# Fitting a helical minibinder to a polyketide cyclase family protein

The surface this binder covers combines an exposed strand, a loop rich in nonpolar residues, and a helical patch of leucine and phenylalanine. It belongs to a Bacteroidota protein of the polyketide cyclase / dehydrase and lipid transport family, and the sequence shown may be one domain of it.

Target sequence: MGPTYYDMKKQISTSIRIETSPKVIWDILIDFNAYPEWNPFIRSISGKLTLGAKLKVALMGMNFKPQIMELIPNKSFIWLGHLGMKGLFDGEHKFHVIDNGDGSSTFEQSERFSGILVRLFSSSLDKNTKNGFIEMNEKLKLRAEHRSLSNDK

Starting binder, 81 residues: SKEEKEDMKKLKLLVKYIKIFSKKIQKMEKNGDDKDDIELMKSDMRFLIRAANKIMKKHPKNKLVKIYKKQIKEEAKKVLN

Modelled complex:
């Protein structure tokens, strides 16, 4: 089969400027219990926030048990999951918080897809997943900046 | 058409994995595997079925669609309520 039609790779990446420190953004990202309150894309996360731990993640009618692959406070949070069985439809999801050095941050959200079924969903991935990232990014910005205005809490 | 031919290739692949997931769910239930893991596999199977339904809706008169729709219903009946 080789690196052919069925071994497609696809990456979706978004970014947004948020007028607050990385810590404010990070604290929202790791507060899993609050996700249903603000996140229209990732409806729930549960599990231990520990490198190598498996989480339970629900987004838009799908459920995953991804493994935390990277966890760098105030900077980077990466997980790797799959649909059904490994190699069929795999996703590496990354949250990346960049300190702009002026009191603001840039939040990047990306997913790298690979596997046999990626080509089947290529059009849907471009539209539905990217829009989901954008909606989440805007809600994260709103929540983070609101907390910043509330002065530290 | 070219789009219809491509869609039938996609549908064939989806039905293949729907059957594989159905078989795996049956084994997991027989083995008494973790309930959360079984529900996750069912959720993944439902996602594949939704994807197949979107394709079948585009080509309602295609003879292969008729066959695959029956096969999907049979597999869903076995493991998805």
């Amino acid at each position: 089969m080789g690196p052919t039609y069925y071994d497609m790779k696809k990456q979706i990446s978004t970014s947004i400027r948020i007028e607050t420190s990385p810590k404010v953004i990070w604290d929202i990202l790791i507060d899993f219990n609050a996700y249903p309150e603000w996140n229209p894309f990732i409806r729930s996360i549960s599990g231990k926030l520990t490198l190598g731990a498996k989480l339970k993640v629900a987004l838009m009618g799908m459920n995953f048990k991804p493994q935390i692959m990277e966890l760098i406070p105030n900077k980077s949070f990466i997980w790797l999951g799959h649909l059904g069985m490994k190699g069929l439809f795999d996703g590496e999801h990354k949250f990346h918080v960049i300190d702009n050095g002026d009191g603001s941050s840039t939040f990047e959200q990306s997913e790298r897809f690979s596997g046999i079924l990626v080509r089947l969903f290529s059009s849907s991935l471009d539209k539905n997943t990217k829009n989901g990232f954008i909606e989440m990014n805007e809600k994260l910005k709103l929540r983070a900046e609101h907390r910043s205005l509330s002065n530290d809490k | 058409s070219k789009e219809e031919k491509e869609d039938m290739k996609k549908l064939k692949l989806l039905v293949k994995y729907i059957k594989i997931f159905s078989k795996k769910i049956q084994k997991m239930e027989k083995n008494g595997d973790d309930k959360d893991d079984i529900e996750l596999m069912k959720s993944d199977m439902r996602f594949l079925i939704r994807a197949a339904n979107k394709i079948m809706k585009k080509h309602p008169k295609n003879k292969l669609v008729k066959i695959y729709k029956k096969q999907i219903k049979e597999e869903a009946k076995k493991v998805l309520n």

The binder's first helix lies against target M85, L88, L117 and L120. Its second runs past the target strand around N63 and reaches target L83, G84 and F121. Each variant makes one edit to the working design, meaning the best design so far. All structures and binding effects here are computed, and only experiments could confirm them.

## Contacts along both helices

Binder K10, in the first helix, rests against target L120. What does K10Y do?

The variant ranks far lower than the starting design and has no reliable modelled placement on the target. A rigid ring may fit poorly where the flexible lysine lies, though there are no dependable contacts to check this against.

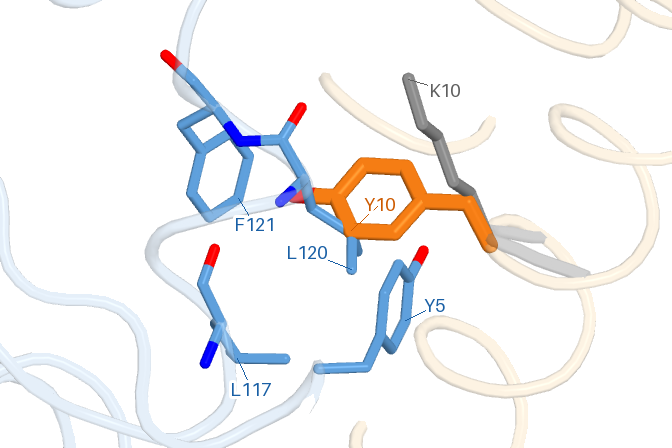
K10Y overlaid on the earlier pose near target L117, L120 and F121, with the old side chain gray, the new one orange and target residues blue. Dashes in these pictures mark polar contacts in a single prediction; only those that persist from model to model count as bonds in the text.

In the second helix, binder S43 forms a hydrogen bond with target N63. How does S43K fare?

Predicted affinity is much lower, and the binding geometry becomes uncertain. Lysine may be a poor substitute as a partner for N63, and it brings positive charge toward a strand that already carries target K65.

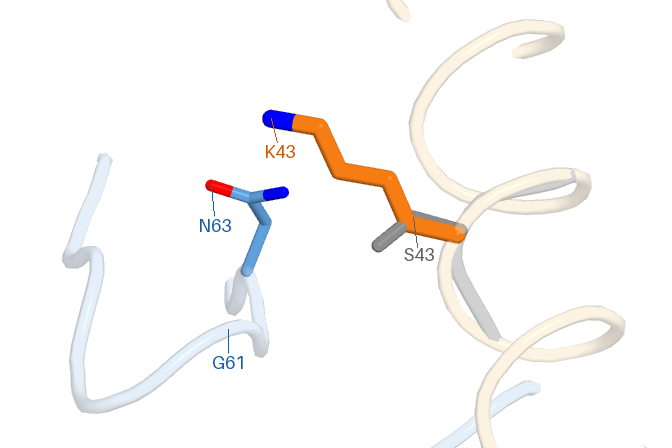
S43K overlaid on the earlier pose, with target G61 and N63.

The ring of binder Y17 lies against target L88. What follows from Y17N?

This edit is predicted to diminish binding sharply. No trustworthy complex emerges, but a short, polar asparagine probably cannot cover the leucine as the ring does.

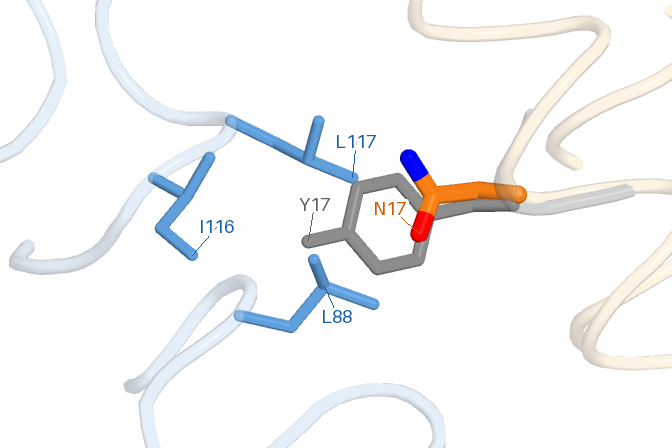
Y17N overlaid on the earlier pose, with target L88, I116 and L117.

Binder F47 sits among target M62, L83 and F121. How does F47L compare?

It scores far below the working design, and its position on the target is unresolved. Leucine is still nonpolar, which suggests that this site also depends on the size or flat shape of phenylalanine.

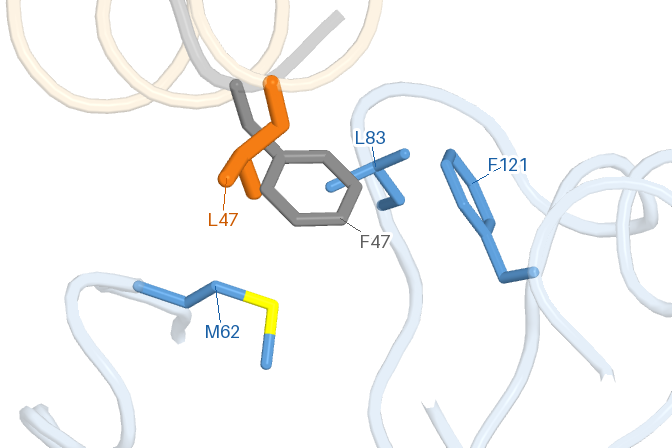
F47L among target M62, L83 and F121.

Binder L14 touches target L120. What happens with its isomer, in L14I?

The variant ranks lower, with no convincing bound arrangement. Isoleucine branches next to the backbone, which may alter the packing or suit the helix less well. The starting sequence remains the working design.

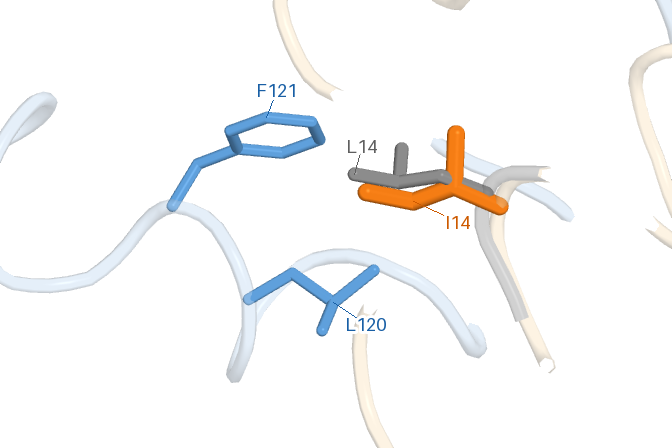
L14I beside target L120 and F121.

## The target strand and the loop around G84

Binder D44 contacts target L83 and G84 and hydrogen bonds to the G84 backbone. What is the effect of D44H?

It is predicted to boost binding greatly, and H44 enters the working design. Histidine keeps those contacts and adds a hydrogen bond to the backbone of target N63. Its ring can both donate and accept hydrogen bonds, so it plausibly bridges strand and loop while avoiding the cost of burying a negative charge.

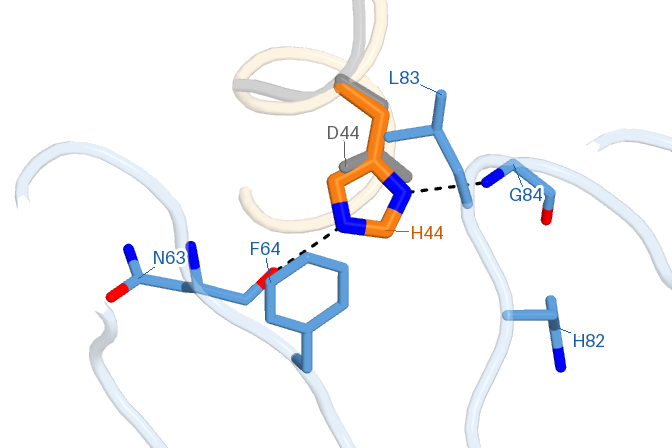
D44H with target N63, F64, L83 and G84.

In this new working design, binder R50 only grazes target G61 and M62. Where does R50M rank?

It ranks about level and is not kept. Methionine makes no lasting contact with the target, so the arginine probably contributes little here.

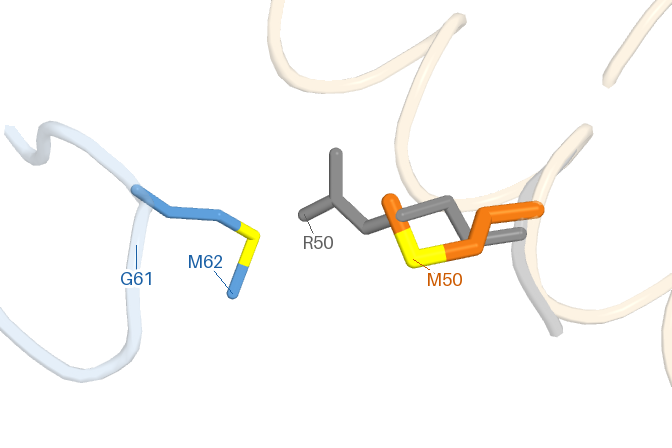
R50M near target G61 and M62.

Binder M41 leans on target G84. What does M41K change?

Predicted affinity is lower. Lysine does hydrogen bond to the G84 backbone, but that may not repay the loss of nonpolar packing and the cost of drawing a charge out of water.

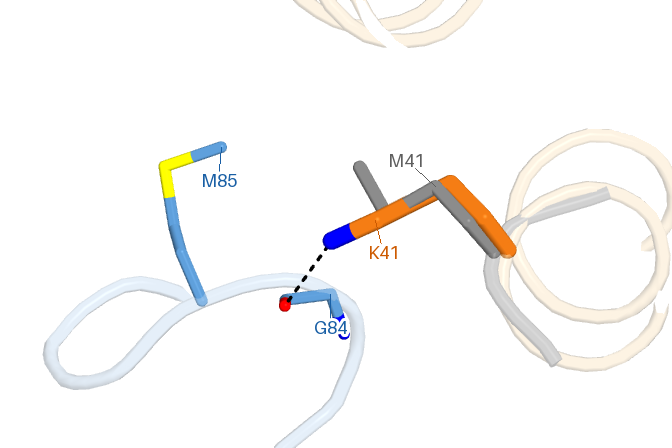
M41K beside target G84 and M85.

Binder S43 now makes only glancing contact with target M62 and N63. How does S43Y perform?

The variant scores far below the working design. Tyrosine lies against both residues and hydrogen bonds to the backbone of target G61, so the contacts do not explain the result. Its rigid bulk may strain the fit nearby.

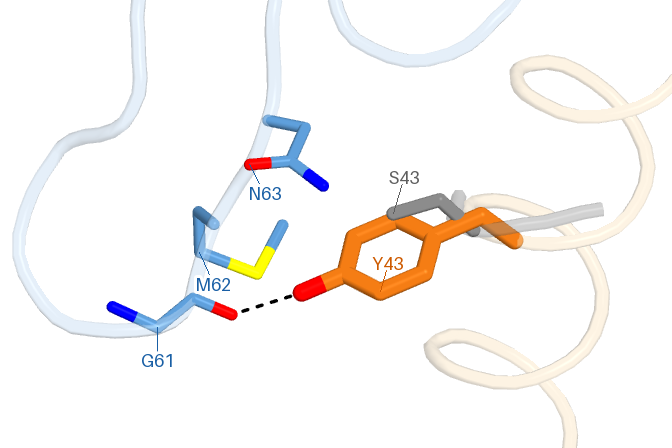
S43Y with target G61, M62 and N63.

## The nonpolar surfaces around target L83

With H44 in place, binder F47 still meets target M62, L83 and F121. What comes of F47E?

The edit is predicted to diminish binding greatly. Glutamate retains only the contact with M62, and its charge is probably unwelcome among these nonpolar side chains.

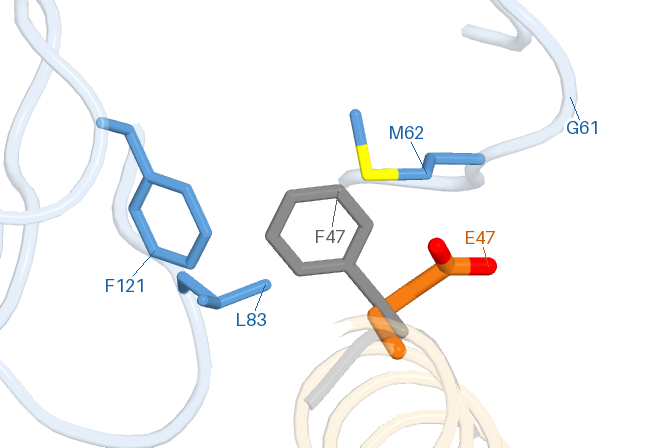
F47E among target M62, L83 and F121.

F47R places a long, positive side chain at the same site, where phenylalanine touches target M62, L83 and F121. How does it rank?

It ranks far lower, and the binder cannot be placed with confidence. Together with the glutamate result, this suggests that the patch suits neither sign of charge.

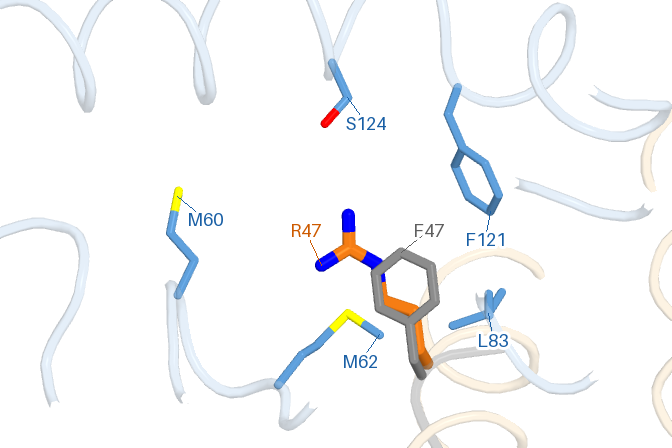
F47R with target M60, M62, L83 and F121.

On the first helix, binder F21 covers target G84, M85 and L88. What does F21E do?

Predicted affinity is far lower. Glutamate merely brushes those residues, likely leaving the loop without the broad nonpolar cover that the ring supplies.

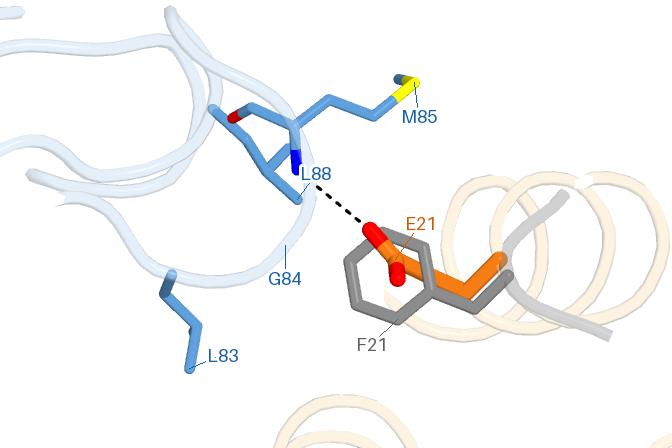
F21E beside target G84, M85 and L88.

F47Q replaces the binder ring lying between target M62, L83 and F121 with a neutral amide. What is the result?

This variant scores far below the working design. Glutamine reaches only M62, so charge alone cannot account for the losses at this position. All the replacements tried are consistent with a need for a large aromatic side chain.

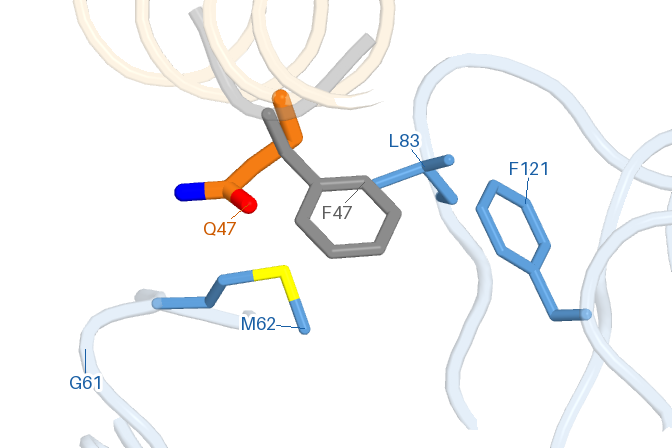
F47Q among target M62, L83 and F121.

## The strand near K65 and the helix near L120 on the target

Binder L40 lies across target N63, F64 and K65. How does L40I compare?

It ranks higher, and I40 joins H44 in the working design. Isoleucine touches N63 and K65 but no longer F64. Elsewhere, binder H44 trades packing against target G84 for target M62, and binder L48 reaches target F121. The benefit may therefore come from a small resettling of the second helix.

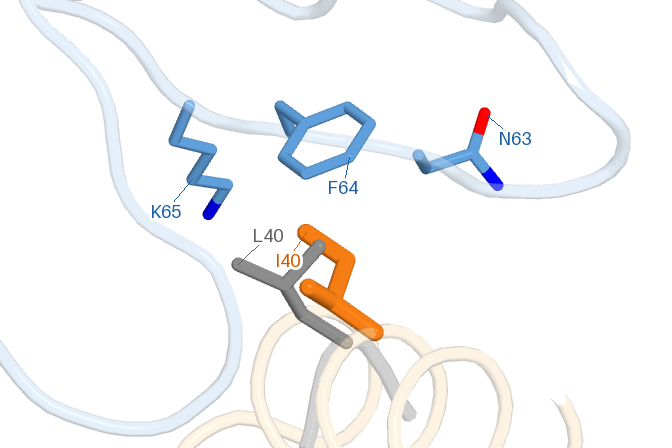
L40I against target N63, F64 and K65.

Binder L14 continues to rest on target L120. What happens with L14M?

Predicted affinity is essentially unchanged, and leucine stays. Methionine preserves the L120 contact, perhaps because it is nonpolar and, unlike isoleucine, unbranched near the backbone.

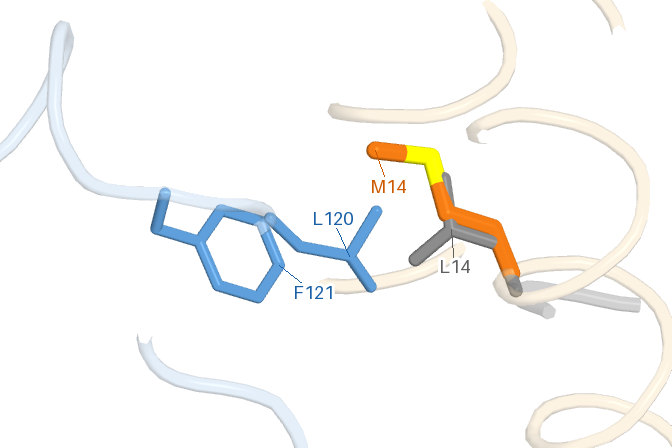
L14M beside target L120 and F121.

Binder K9 has no persistent contact with the target. What is the effect of K9R?

The variant scores about even with the working design and is not adopted. Arginine also stays clear of the target, which probably explains the tie. Binder D36 gains packing with target K56 and a salt bridge to target K65, with no evident benefit.

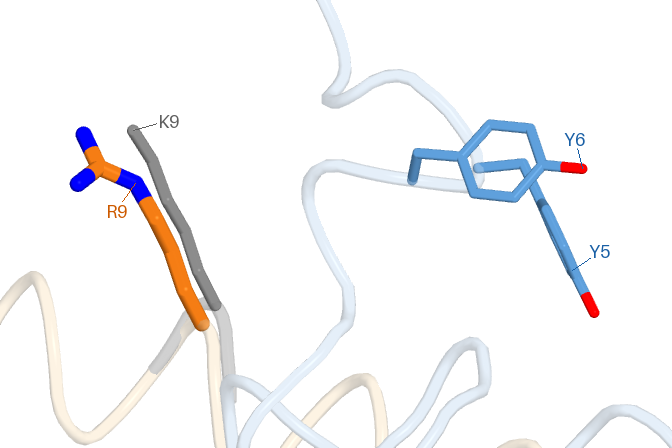
K9R with target Y5 and Y6.

L14K puts a charged side chain where the binder's leucine meets target L120. How does it fare?

It is predicted to diminish binding. Lysine lies against target F121 instead, and binder L13 loses its contact with target L117. The charged tip may unsettle the first helix on this nonpolar patch.

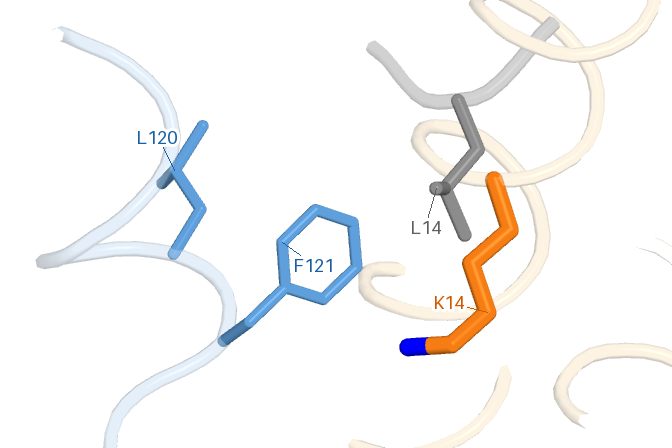
L14K near target L120 and F121.

With H44 and I40 present, binder S43 sits against target M62. What does S43Q do?

Predicted affinity is higher, so Q43 is carried forward. Glutamine keeps the M62 contact and hydrogen bonds to both the backbone and side chain of target N63. A flexible, neutral amide seems to suit this strand better than charged lysine or bulky tyrosine, although those were tried in earlier designs.

More distant shifts may also matter. Binder L13 and Y17 gain contact with target I116, and binder D36 forms a salt bridge to target K65. Meanwhile, binder L13 leaves target L120 and binder L48 leaves target F121.

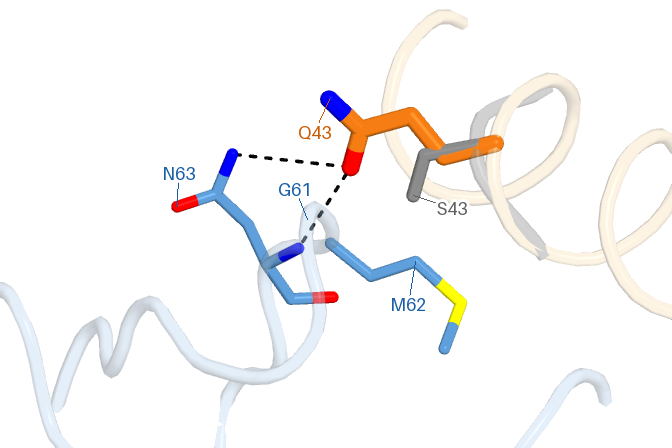
S43Q with target G61, M62 and N63.

Binder D34, in the loop between the helices, lightly touches target K65. Where does D34Q rank?

It ranks about the same, and aspartate is retained. Glutamine has no stable target contact, and the lost charge may matter little because binder D36 and D37 already pair with K65.

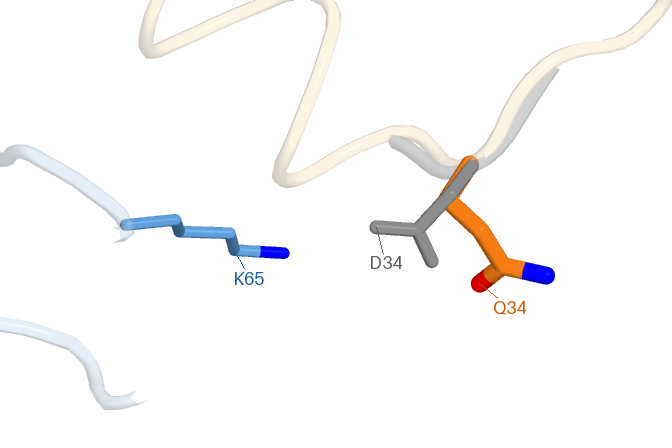
D34Q near target K65.

## The interface as a whole

The best design carries L40I, S43Q and D44H, and ranks far higher than the start.

Final sequence: SKEEKEDMKKLKLLVKYIKIFSKKIQKMEKNGDDKDDIEIMKQHMRFLIRAANKIMKKHPKNKLVKIYKKQIKEEAKKVLN

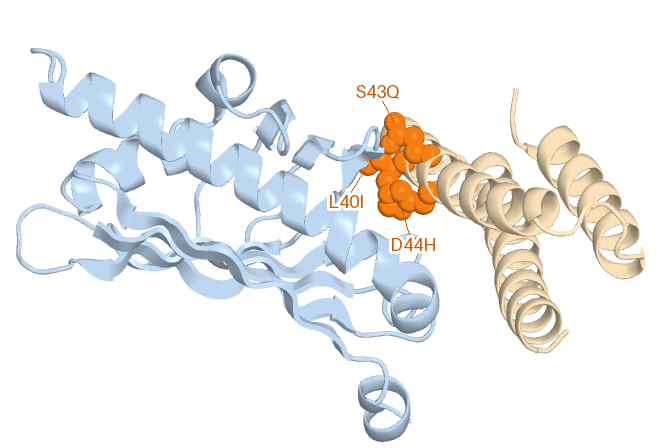
The final complex, with the target pale blue, the binder pale orange and the side chains that differ from the start as orange spheres.

The predictions favor a binder that offers hydrogen bonds to the target's exposed backbone and covers the nonpolar surfaces beside it. Histidine at binder position 44, linking target N63 and G84, gives the largest predicted gain. Glutamine at 43 and isoleucine at 40 improve the modelled fit along the strand. Binder D36 and D37 pair with nearby target lysines, though no variant tests them.

Aromatic rings appear to carry the nonpolar interface: binder F47 against target M62, L83 and F121, binder F21 over the target loop at M85, and binder Y17 against target L88 and I116. Binder position 14 favors leucine or methionine, position 41 favors methionine over lysine, and position 10 favors lysine over tyrosine. Positions 9, 34 and 50 tolerate the edits tried.

The predictions argue against shrinking the aromatic residues, placing charge on the nonpolar patches, or putting lysine or tyrosine at binder position 43. An added hydrogen bond is not enough by itself, and seems to help only when the side chain's shape and charge also suit the site.